# Minibinder variants against a P-II nitrogen regulatory protein

Target, the probable nitrogen regulatory protein P-II from Pseudomonadota: MPNTHPCKLVVIIAEEALEGPLAKDVMALGAHGYTVSDVRGCGSHGMRSGVWDADSSIRMEILCDADTSLAITRHVEDAYFRNYAMVTYVADVGVLRPEKFVR

Starting minibinder, 87 residues: GPPQLRVTGLGASVAPFLTEEDRRRNALDLRSVEARYDPARDEFVVRIETNLDVFRVAIPASSANGVEAMVGENSYSLRFRAELVPQ

Predicted starting complex, target first:
Amino acid sequence: MPNTHPCKLVVIIAEEALEGPLAKDVMALGAHGYTVSDVRGCGSHGMRSGVWDADSSIRMEILCDADTSLAITRHVEDAYFRNYAMVTYVADVGVLRPEKFVR
Amino acid sequence: GPPQLRVTGLGASVAPFLTEEDRRRNALDLRSVEARYDPARDEFVVRIETNLDVFRVAIPASSANGVEAMVGENSYSLRFRAELVPQ
């Protein structure tokens, strides 16, 4: 992929009430930005009726470098997993960097 | 055939604040894992069955190759890696 740059995609699925704290944390850890969408899921544990429905879930996506992705995932595990049901995953992606080819 | 996802490295841990007896009585026993492709959403749903509950993680197919995932709740967490199976 000649016009892409290797990047990490960090995804965090959590209750809606955590959007504010998570956004603050990922930006403090080196994220340049993030996106959030509302999600619904079916599951006997992580997306349980009642608990997750009462607080609605969000999907937060962060494109970042490898060091930032490690910082985010370690922090989420250390600060959030004890008290909150959450999913996080990290994927390798390629992103388009138009500024490398303009001018 | 449909896309396939191989799940590896599945592990679980239990919170250290529980007593040793409580950890033994409530130990998380991993029973099965499977990943099924959902063509309507273009996602894999990873289903992990344990002695305590069933966990489901939906991962878009575009993000699934080489993914490292963690599922956390109160007393325990699950970790796994996943890779697309070459067609």

The site is an exposed target strand and the helix beside it. The binder's fifth strand pairs with that strand, with backbone hydrogen bonds from Glu68, Met70 and Gly72 to target Val90, Thr88 and Met86. Nonpolar binder side chains cover target Val87 and Tyr89, while the target helix presents Thr73, Glu77 and Phe81.

All structures and binding outcomes here are computational estimates, and none has been measured. Each mutant is built from and compared with the parent, meaning the best design so far. Edits are always in the binder.

## 1. Leu18→Asp and Asp53→Gly

Both positions lie in loops. Leu18 has no lasting contact with the target, and Asp53 rests against target His45. The pair is predicted to leave binding about the same, so the parent stays.

Asp18 finds no partner, Gly53 only grazes target His45 through Met47, and binder Phe17 leaves target Arg82. These loop contacts appear to contribute little.

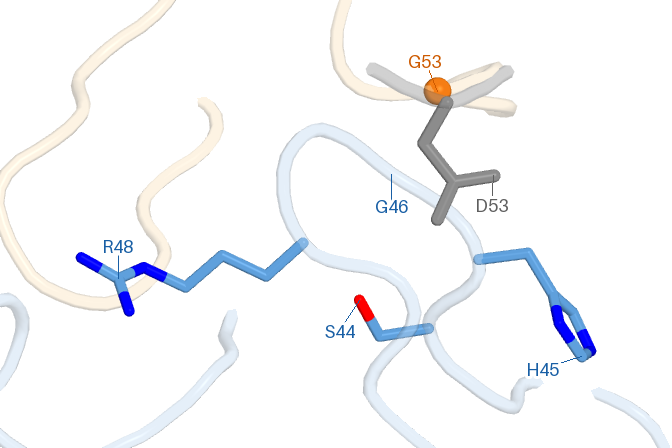
Asp53→Gly near target Ser44, His45, Gly46 and Arg48, with the old residue in gray, the new in orange and the target's in blue. Only one of the repeated predictions is pictured each time, with dashes for its possible hydrogen bonds; only those that persist from model to model count as bonds in the text.

## 2. Asn74→Ile and Arg79→Tyr

Loop residue Asn74 brushes target Phe81 and Arg82, while Arg79, on the sixth strand, forms a salt bridge with target Glu77. Together the edits are predicted to diminish binding, and both are dropped.

The mutant cannot be placed reliably on the target. Tyrosine lacks the charge for the salt bridge, which is a plausible cause, but the isoleucine may share the blame.

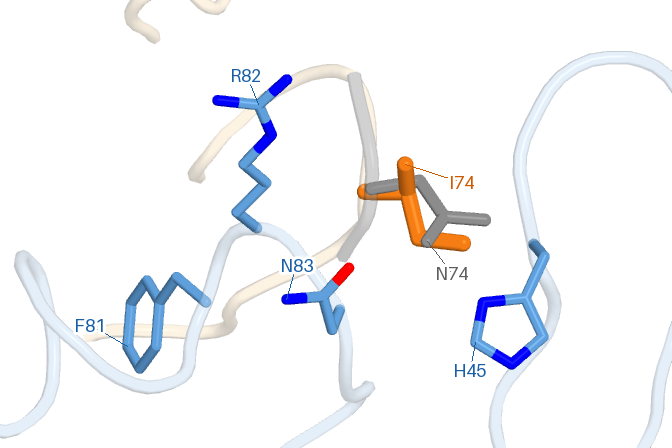
Asn74→Ile with target His45, Phe81, Arg82 and Asn83.

## 3. Ser75→Gly and Tyr76→Arg

Ser75 sits in the loop leading to the sixth strand and Tyr76 on that strand, neither in steady contact with the target. This mutant is predicted to boost binding and becomes the parent.

Gly75 now makes a backbone hydrogen bond to target Phe81, which Arg76 touches only lightly. Glycine allows backbone angles that other residues disfavor and may let the turn meet the end of the target helix, though neither edit is tested alone.

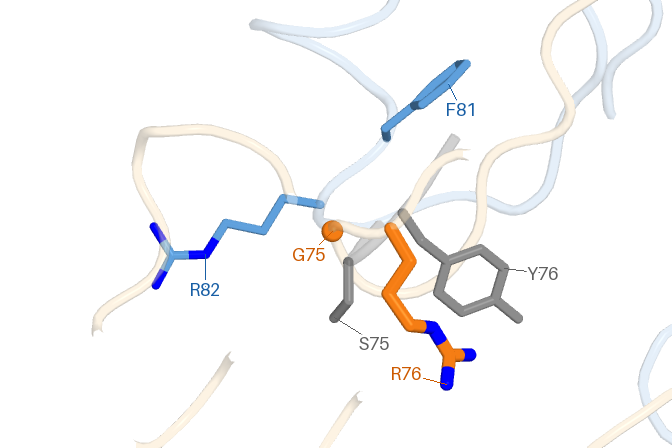
Ser75→Gly and Tyr76→Arg beside target Phe81 and Arg82, with the old binder laid onto the new pose.

## 4. Val54→Glu and Met70→Phe

Val54, on the fourth strand, just reaches target His45. Met70 extends from the pairing strand to lie against target Thr73, Glu77 and Phe81. Predicted binding diminishes, and the parent is retained.

Glu54 has no stable contact. Phe70 keeps the backbone bond to target Thr88 and still meets Thr73 and Phe81, but loses Glu77. A rigid ring may fit the helix less well than flexible methionine, or glutamate may suit the fourth strand less well than valine.

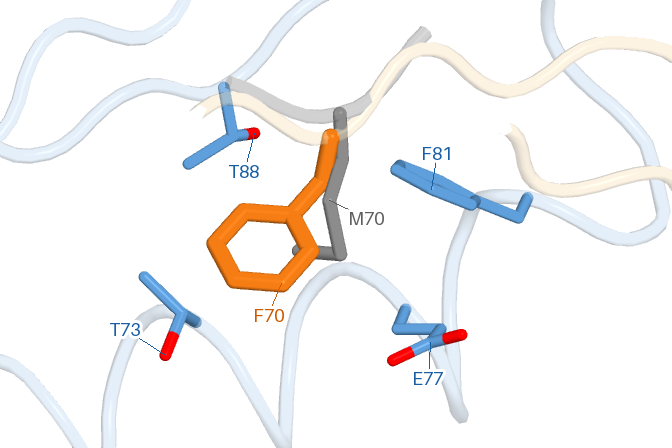
Met70→Phe among target Thr73, Glu77, Phe81 and Thr88.

## 5. Asn65→Trp

Asn65, in the loop before the pairing strand, skims target Ala91 and Asp92. The edit is predicted to diminish binding and is set aside.

Trp65 leans on target Asp92, but binder Ile59 and Ala69 come off target Tyr89, and binder Pro60 leaves target Arg59. The bulky ring seems to gain a peripheral contact at the expense of more central packing.

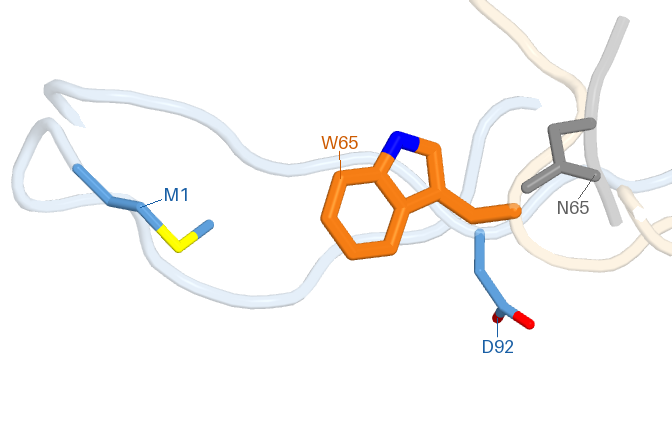
Asn65→Trp with target Met1 and Asp92.

## 6. Ser63→Glu

In the same loop, Ser63 makes only glancing contact with target Leu9, Arg59, Tyr89 and Ala91. Glutamate is predicted to boost binding, and it is carried forward.

The longer side chain lies against target Leu9, forms a salt bridge with Arg59 and hydrogen bonds to Tyr89. These gains apparently outweigh the nearby negative charge of target Glu61 and the loss of binder Pro60's contact with Arg59. Reach and charge probably both matter.

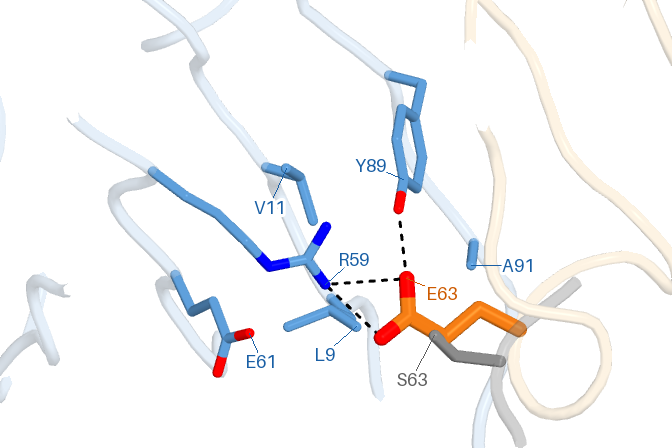
Ser63→Glu among target Leu9, Val11, Arg59, Glu61, Tyr89 and Ala91.

## 7. Arg56→Leu

Arg56, on the fourth strand, lies against target Met47. Predicted binding is essentially unchanged with leucine, so the parent stands.

Leu56 settles on target Ser44 instead. Trading one contact for another along this stretch of the target seems to matter little, as does losing the positive charge.

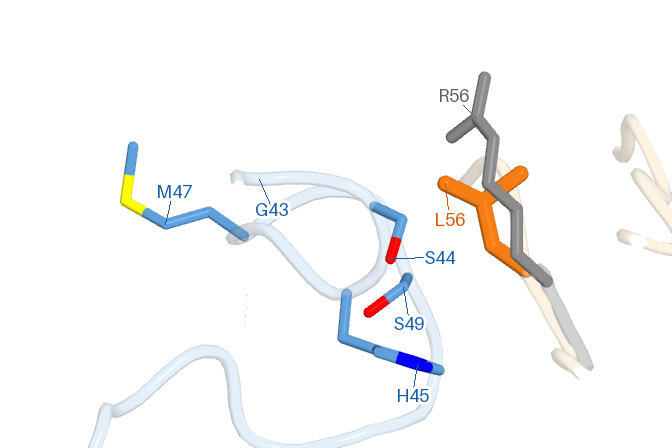
Arg56→Leu near target Gly43, Ser44, His45, Met47 and Ser49.

## 8. Phe55→Gln

Phe55 is also on the fourth strand and has no persistent target contact in the parent. The edit makes little difference to predicted binding and is not kept.

Gln55 is likewise unengaged, which probably explains the tolerance. Elsewhere, binder Ser77 gains a hydrogen bond to target Glu77, while binder Arg56 leaves target Met47.

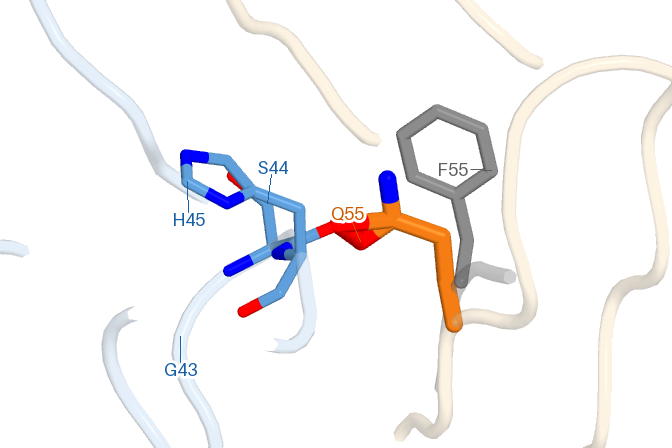
Phe55→Gln with target Gly43, Ser44 and His45.

## 9. Phe17→Asp and Gly72→Asn

Loop residue Phe17 rests on target Arg82, and Gly72 pairs with the backbone of target Met86. Binding is predicted to hold roughly level, and neither edit is adopted.

Asn72 preserves the pairing, adds hydrogen bonds to the backbone of target Phe81 and Tyr84, and presses against Phe81. However, Asp17 hardly reaches Arg82, and binder Met70 loses its packing against target Thr73 and Thr88. The gains and losses may cancel.

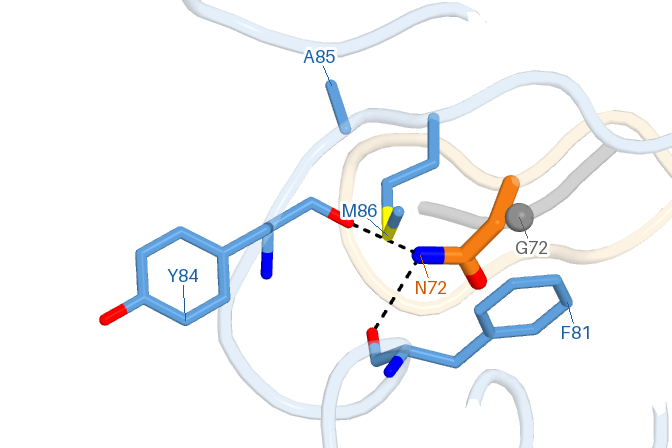
Gly72→Asn beside target Phe81, Tyr84, Ala85 and Met86.

## 10. Val71→Ile

Val71, on the pairing strand, sits against target Val87. No appreciable change in binding is predicted, and valine stays.

Ile71 covers the same residue. Both side chains are β-branched, nonpolar and suited to a strand, and the extra carbon seems to add nothing useful.

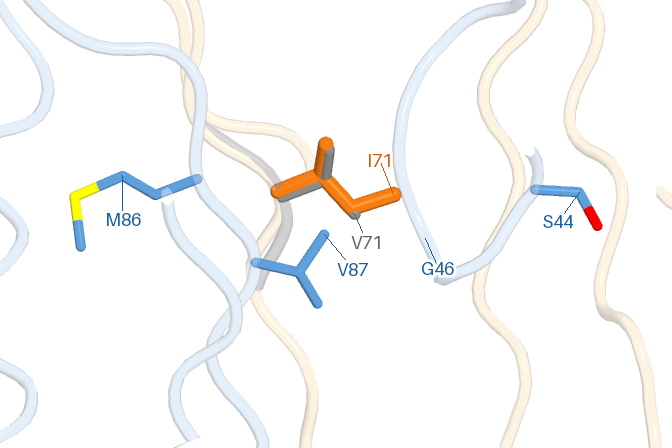
Val71→Ile with target Ser44, Gly46, Met86 and Val87.

## 11. Arg56→Glu and Met70→Val

Arg56 contacts target Met47, and Met70 spans target Thr73, Glu77, Phe81 and Thr88. The mutant is predicted to bind about as well as the parent, which remains in place.

Glu56 merely brushes target Gly46 and Arg48. Val70 retains only the Phe81 contact and the backbone bond to Thr88, while binder Ser77 gains a hydrogen bond to target Glu77. What valine preserves may be the main job of position 70.

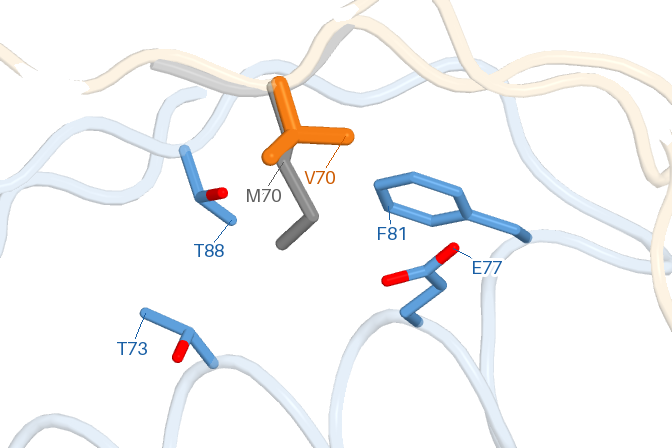
Met70→Val among target Thr73, Glu77, Phe81 and Thr88.

## 12. Ile59→Tyr and Glu68→Ala

Ile59, on the fourth strand, lies against target Tyr89, and Glu68 pairs with the backbone of target Val90. These edits are predicted to diminish binding sharply and are discarded.

No dependable model of the complex emerges. Tyrosine could crowd Tyr89, and alanine could destabilize the pairing strand, but this mutant cannot separate the two effects.

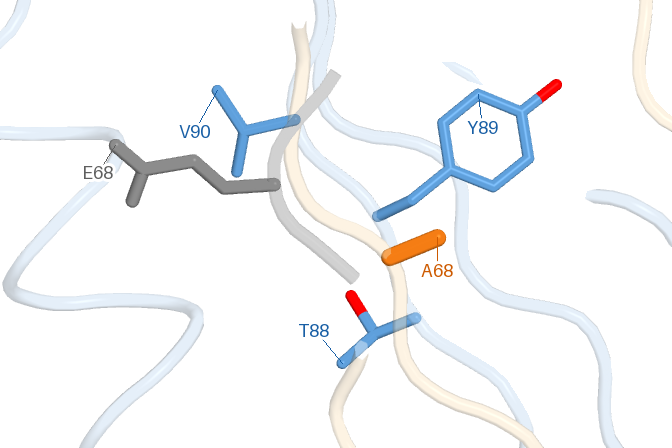
Glu68→Ala near target Thr88, Tyr89 and Val90, with the mutant laid onto the parent's pose.

## 13. Gly66→Arg

Gly66, at the start of the pairing strand, lightly touches target Val90, Ala91 and Asp92. A boost in binding is predicted, making this mutant the new parent.

Arg66 lies along Asp92, forming both a salt bridge and a backbone hydrogen bond with it. Farther away, binder Asp53 and Glu73 gain hydrogen bonds to target His45. The benefit likely comes from longer strand pairing together with a complementary charge.

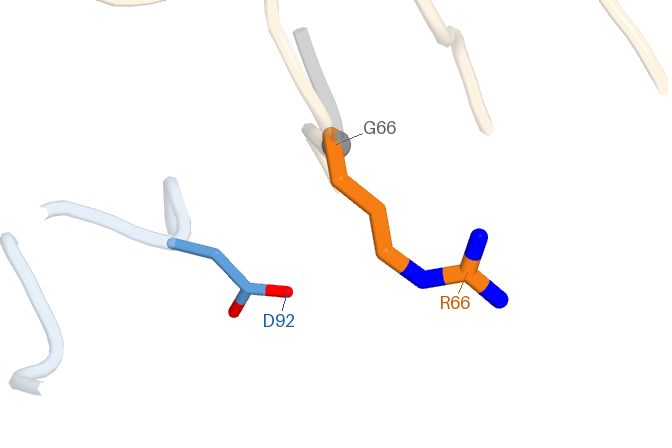
Gly66→Arg beside target Asp92.

## 14. Glu68→Ile

Glu68 meets the target through its backbone bond to Val90. Isoleucine is predicted to diminish binding greatly, so glutamate is kept.

The mutant's position on the target is uncertain. The parent's contacts do not explain the loss, since isoleucine could make the same backbone bond and generally favors strands. Taken with mutant 12, the result suggests that the glutamate side chain itself matters.

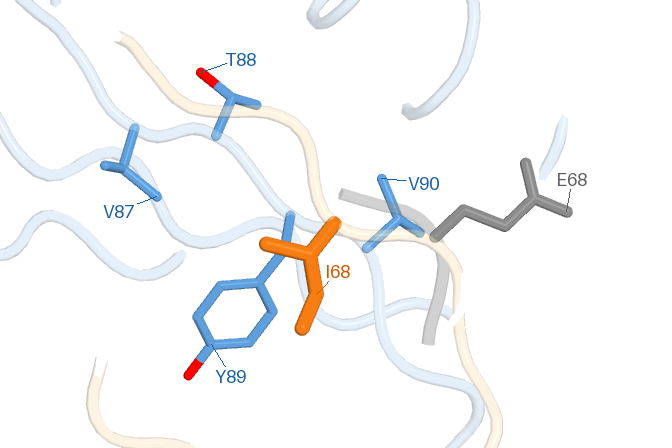
Glu68→Ile near target Val87, Thr88, Tyr89 and Val90, with the mutant laid onto the parent's pose.

## 15. Arg56→Lys and Met70→Gln

In this parent, Arg56 only skirts target Gly43 through Met47, while Met70 covers target Thr73, Glu77, Phe81 and Thr88. Predicted binding scarcely moves, and the edits are left behind.

Lys56 remains marginal, and binder Asp53 and Glu73 let go of target His45. Like valine before it, Gln70 keeps the Phe81 contact and the backbone bond to Thr88, again suggesting that methionine's wider reach is optional.

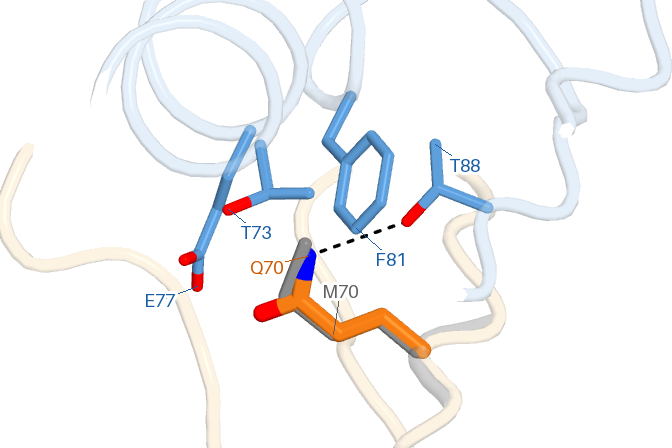
Met70→Gln among target Thr73, Glu77, Phe81 and Thr88.

## 16. Asp22→Glu

Asp22 lies in the binder's first helix, without a steady target partner. The edit is predicted to be about neutral for binding, and the parent is unchanged.

Glu22 also finds no partner, consistent with the flat outcome. Binder Asp53 loses its hydrogen bond to target His45, and binder Glu73 its packing there, at no evident cost.

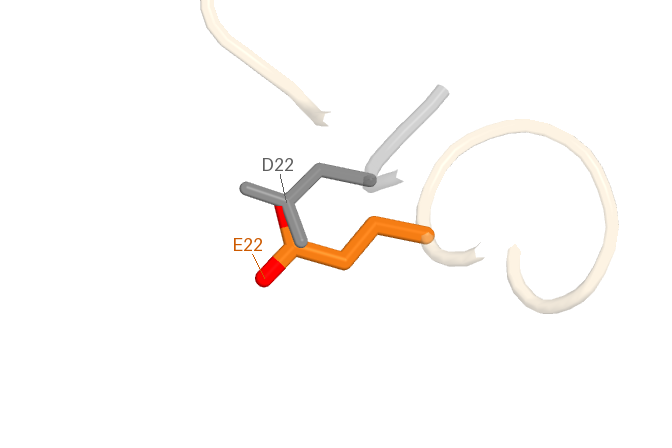
Asp22→Glu, with no target residue close enough to be drawn.

## 17. Asp22→Glu and Asp53→Arg

Asp22 is unengaged in the parent, whereas Asp53 hydrogen bonds to target His45 and forms a salt bridge with target Arg48. The combination is predicted to boost binding, and both edits are kept.

Arg53 rests on target Ala85, and Glu22 now forms a salt bridge with target Arg82. Binder Ser13 hydrogen bonds to target Glu77, binder Arg25 bonds to the backbone of Arg82, and binder Phe55 reaches Ala85. In exchange, binder Phe17 leaves Arg82, and binder Arg66 loses its packing and backbone bond with target Asp92.

Since Asp22→Glu alone is neutral, the gain appears to need Arg53, perhaps because it shifts the binder toward Arg82 and Ala85. Whether it also needs Glu22 is untested.

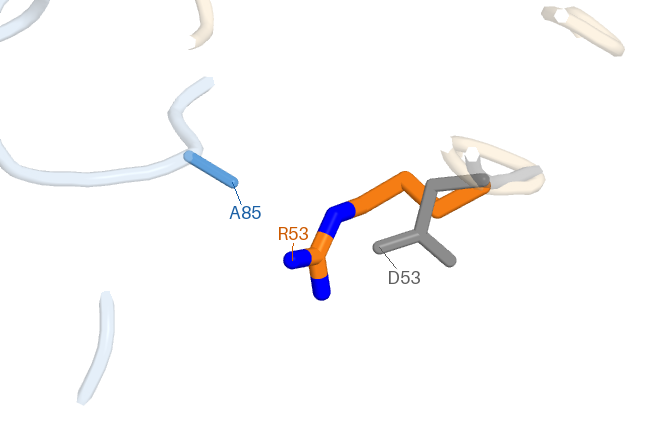
Asp53→Arg beside target Ala85, with the old binder laid onto the new pose.

## The final design

Mutant 17 is the best overall and is predicted to bind far better than the start. It carries Asp22→Glu, Asp53→Arg, Ser63→Glu, Gly66→Arg, Ser75→Gly and Tyr76→Arg.

Final sequence: GPPQLRVTGLGASVAPFLTEEERRRNALDLRSVEARYDPARDEFVVRIETNLRVFRVAIPASEANRVEAMVGENGRSLRFRAELVPQ

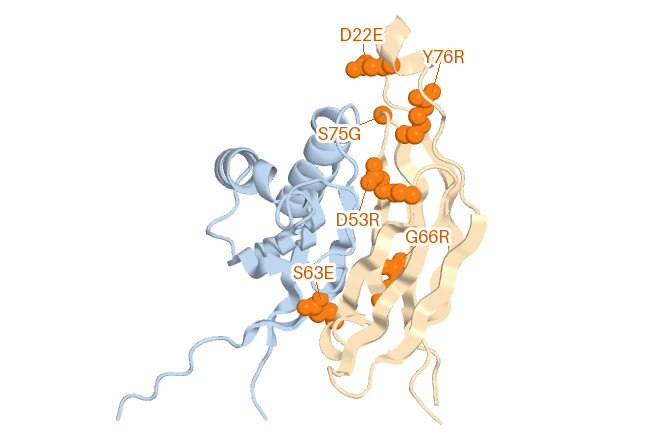
The whole final complex, with the target in pale blue, the binder in pale orange and the side chains that differ from the start as orange spheres.

## What this target wants from a binder

The predictions favor a strand that pairs with target Met86, Thr88 and Val90 through binder positions 72, 70 and 68. Around it, modest nonpolar side chains at binder positions 57, 59, 67, 69 and 71 cover target Val87 and Tyr89. Position 70 should reach target Phe81, which methionine, valine and glutamine all do.

Around this core, the models favor long side chains with complementary charges. Binder Glu63 meets target Arg59 and Tyr89, binder Arg79 meets target Glu77, and binder Glu22 meets target Arg82 when accompanied by Arg53. Binder Arg66 helps when introduced opposite target Asp92, although it is not among the final design's steady contacts. Gly75 and Arg76 are favored as a pair, with the turn's backbone bonding to target Phe81.

The predictions argue against replacing binder Glu68 or placing tryptophan at position 65. Aromatic residues at 59, 70 and 79 are also suspect, though each is tried only alongside another edit. Changes at position 56 and contacts around target His45 offer little predicted return, and an added contact is best judged by what it displaces elsewhere.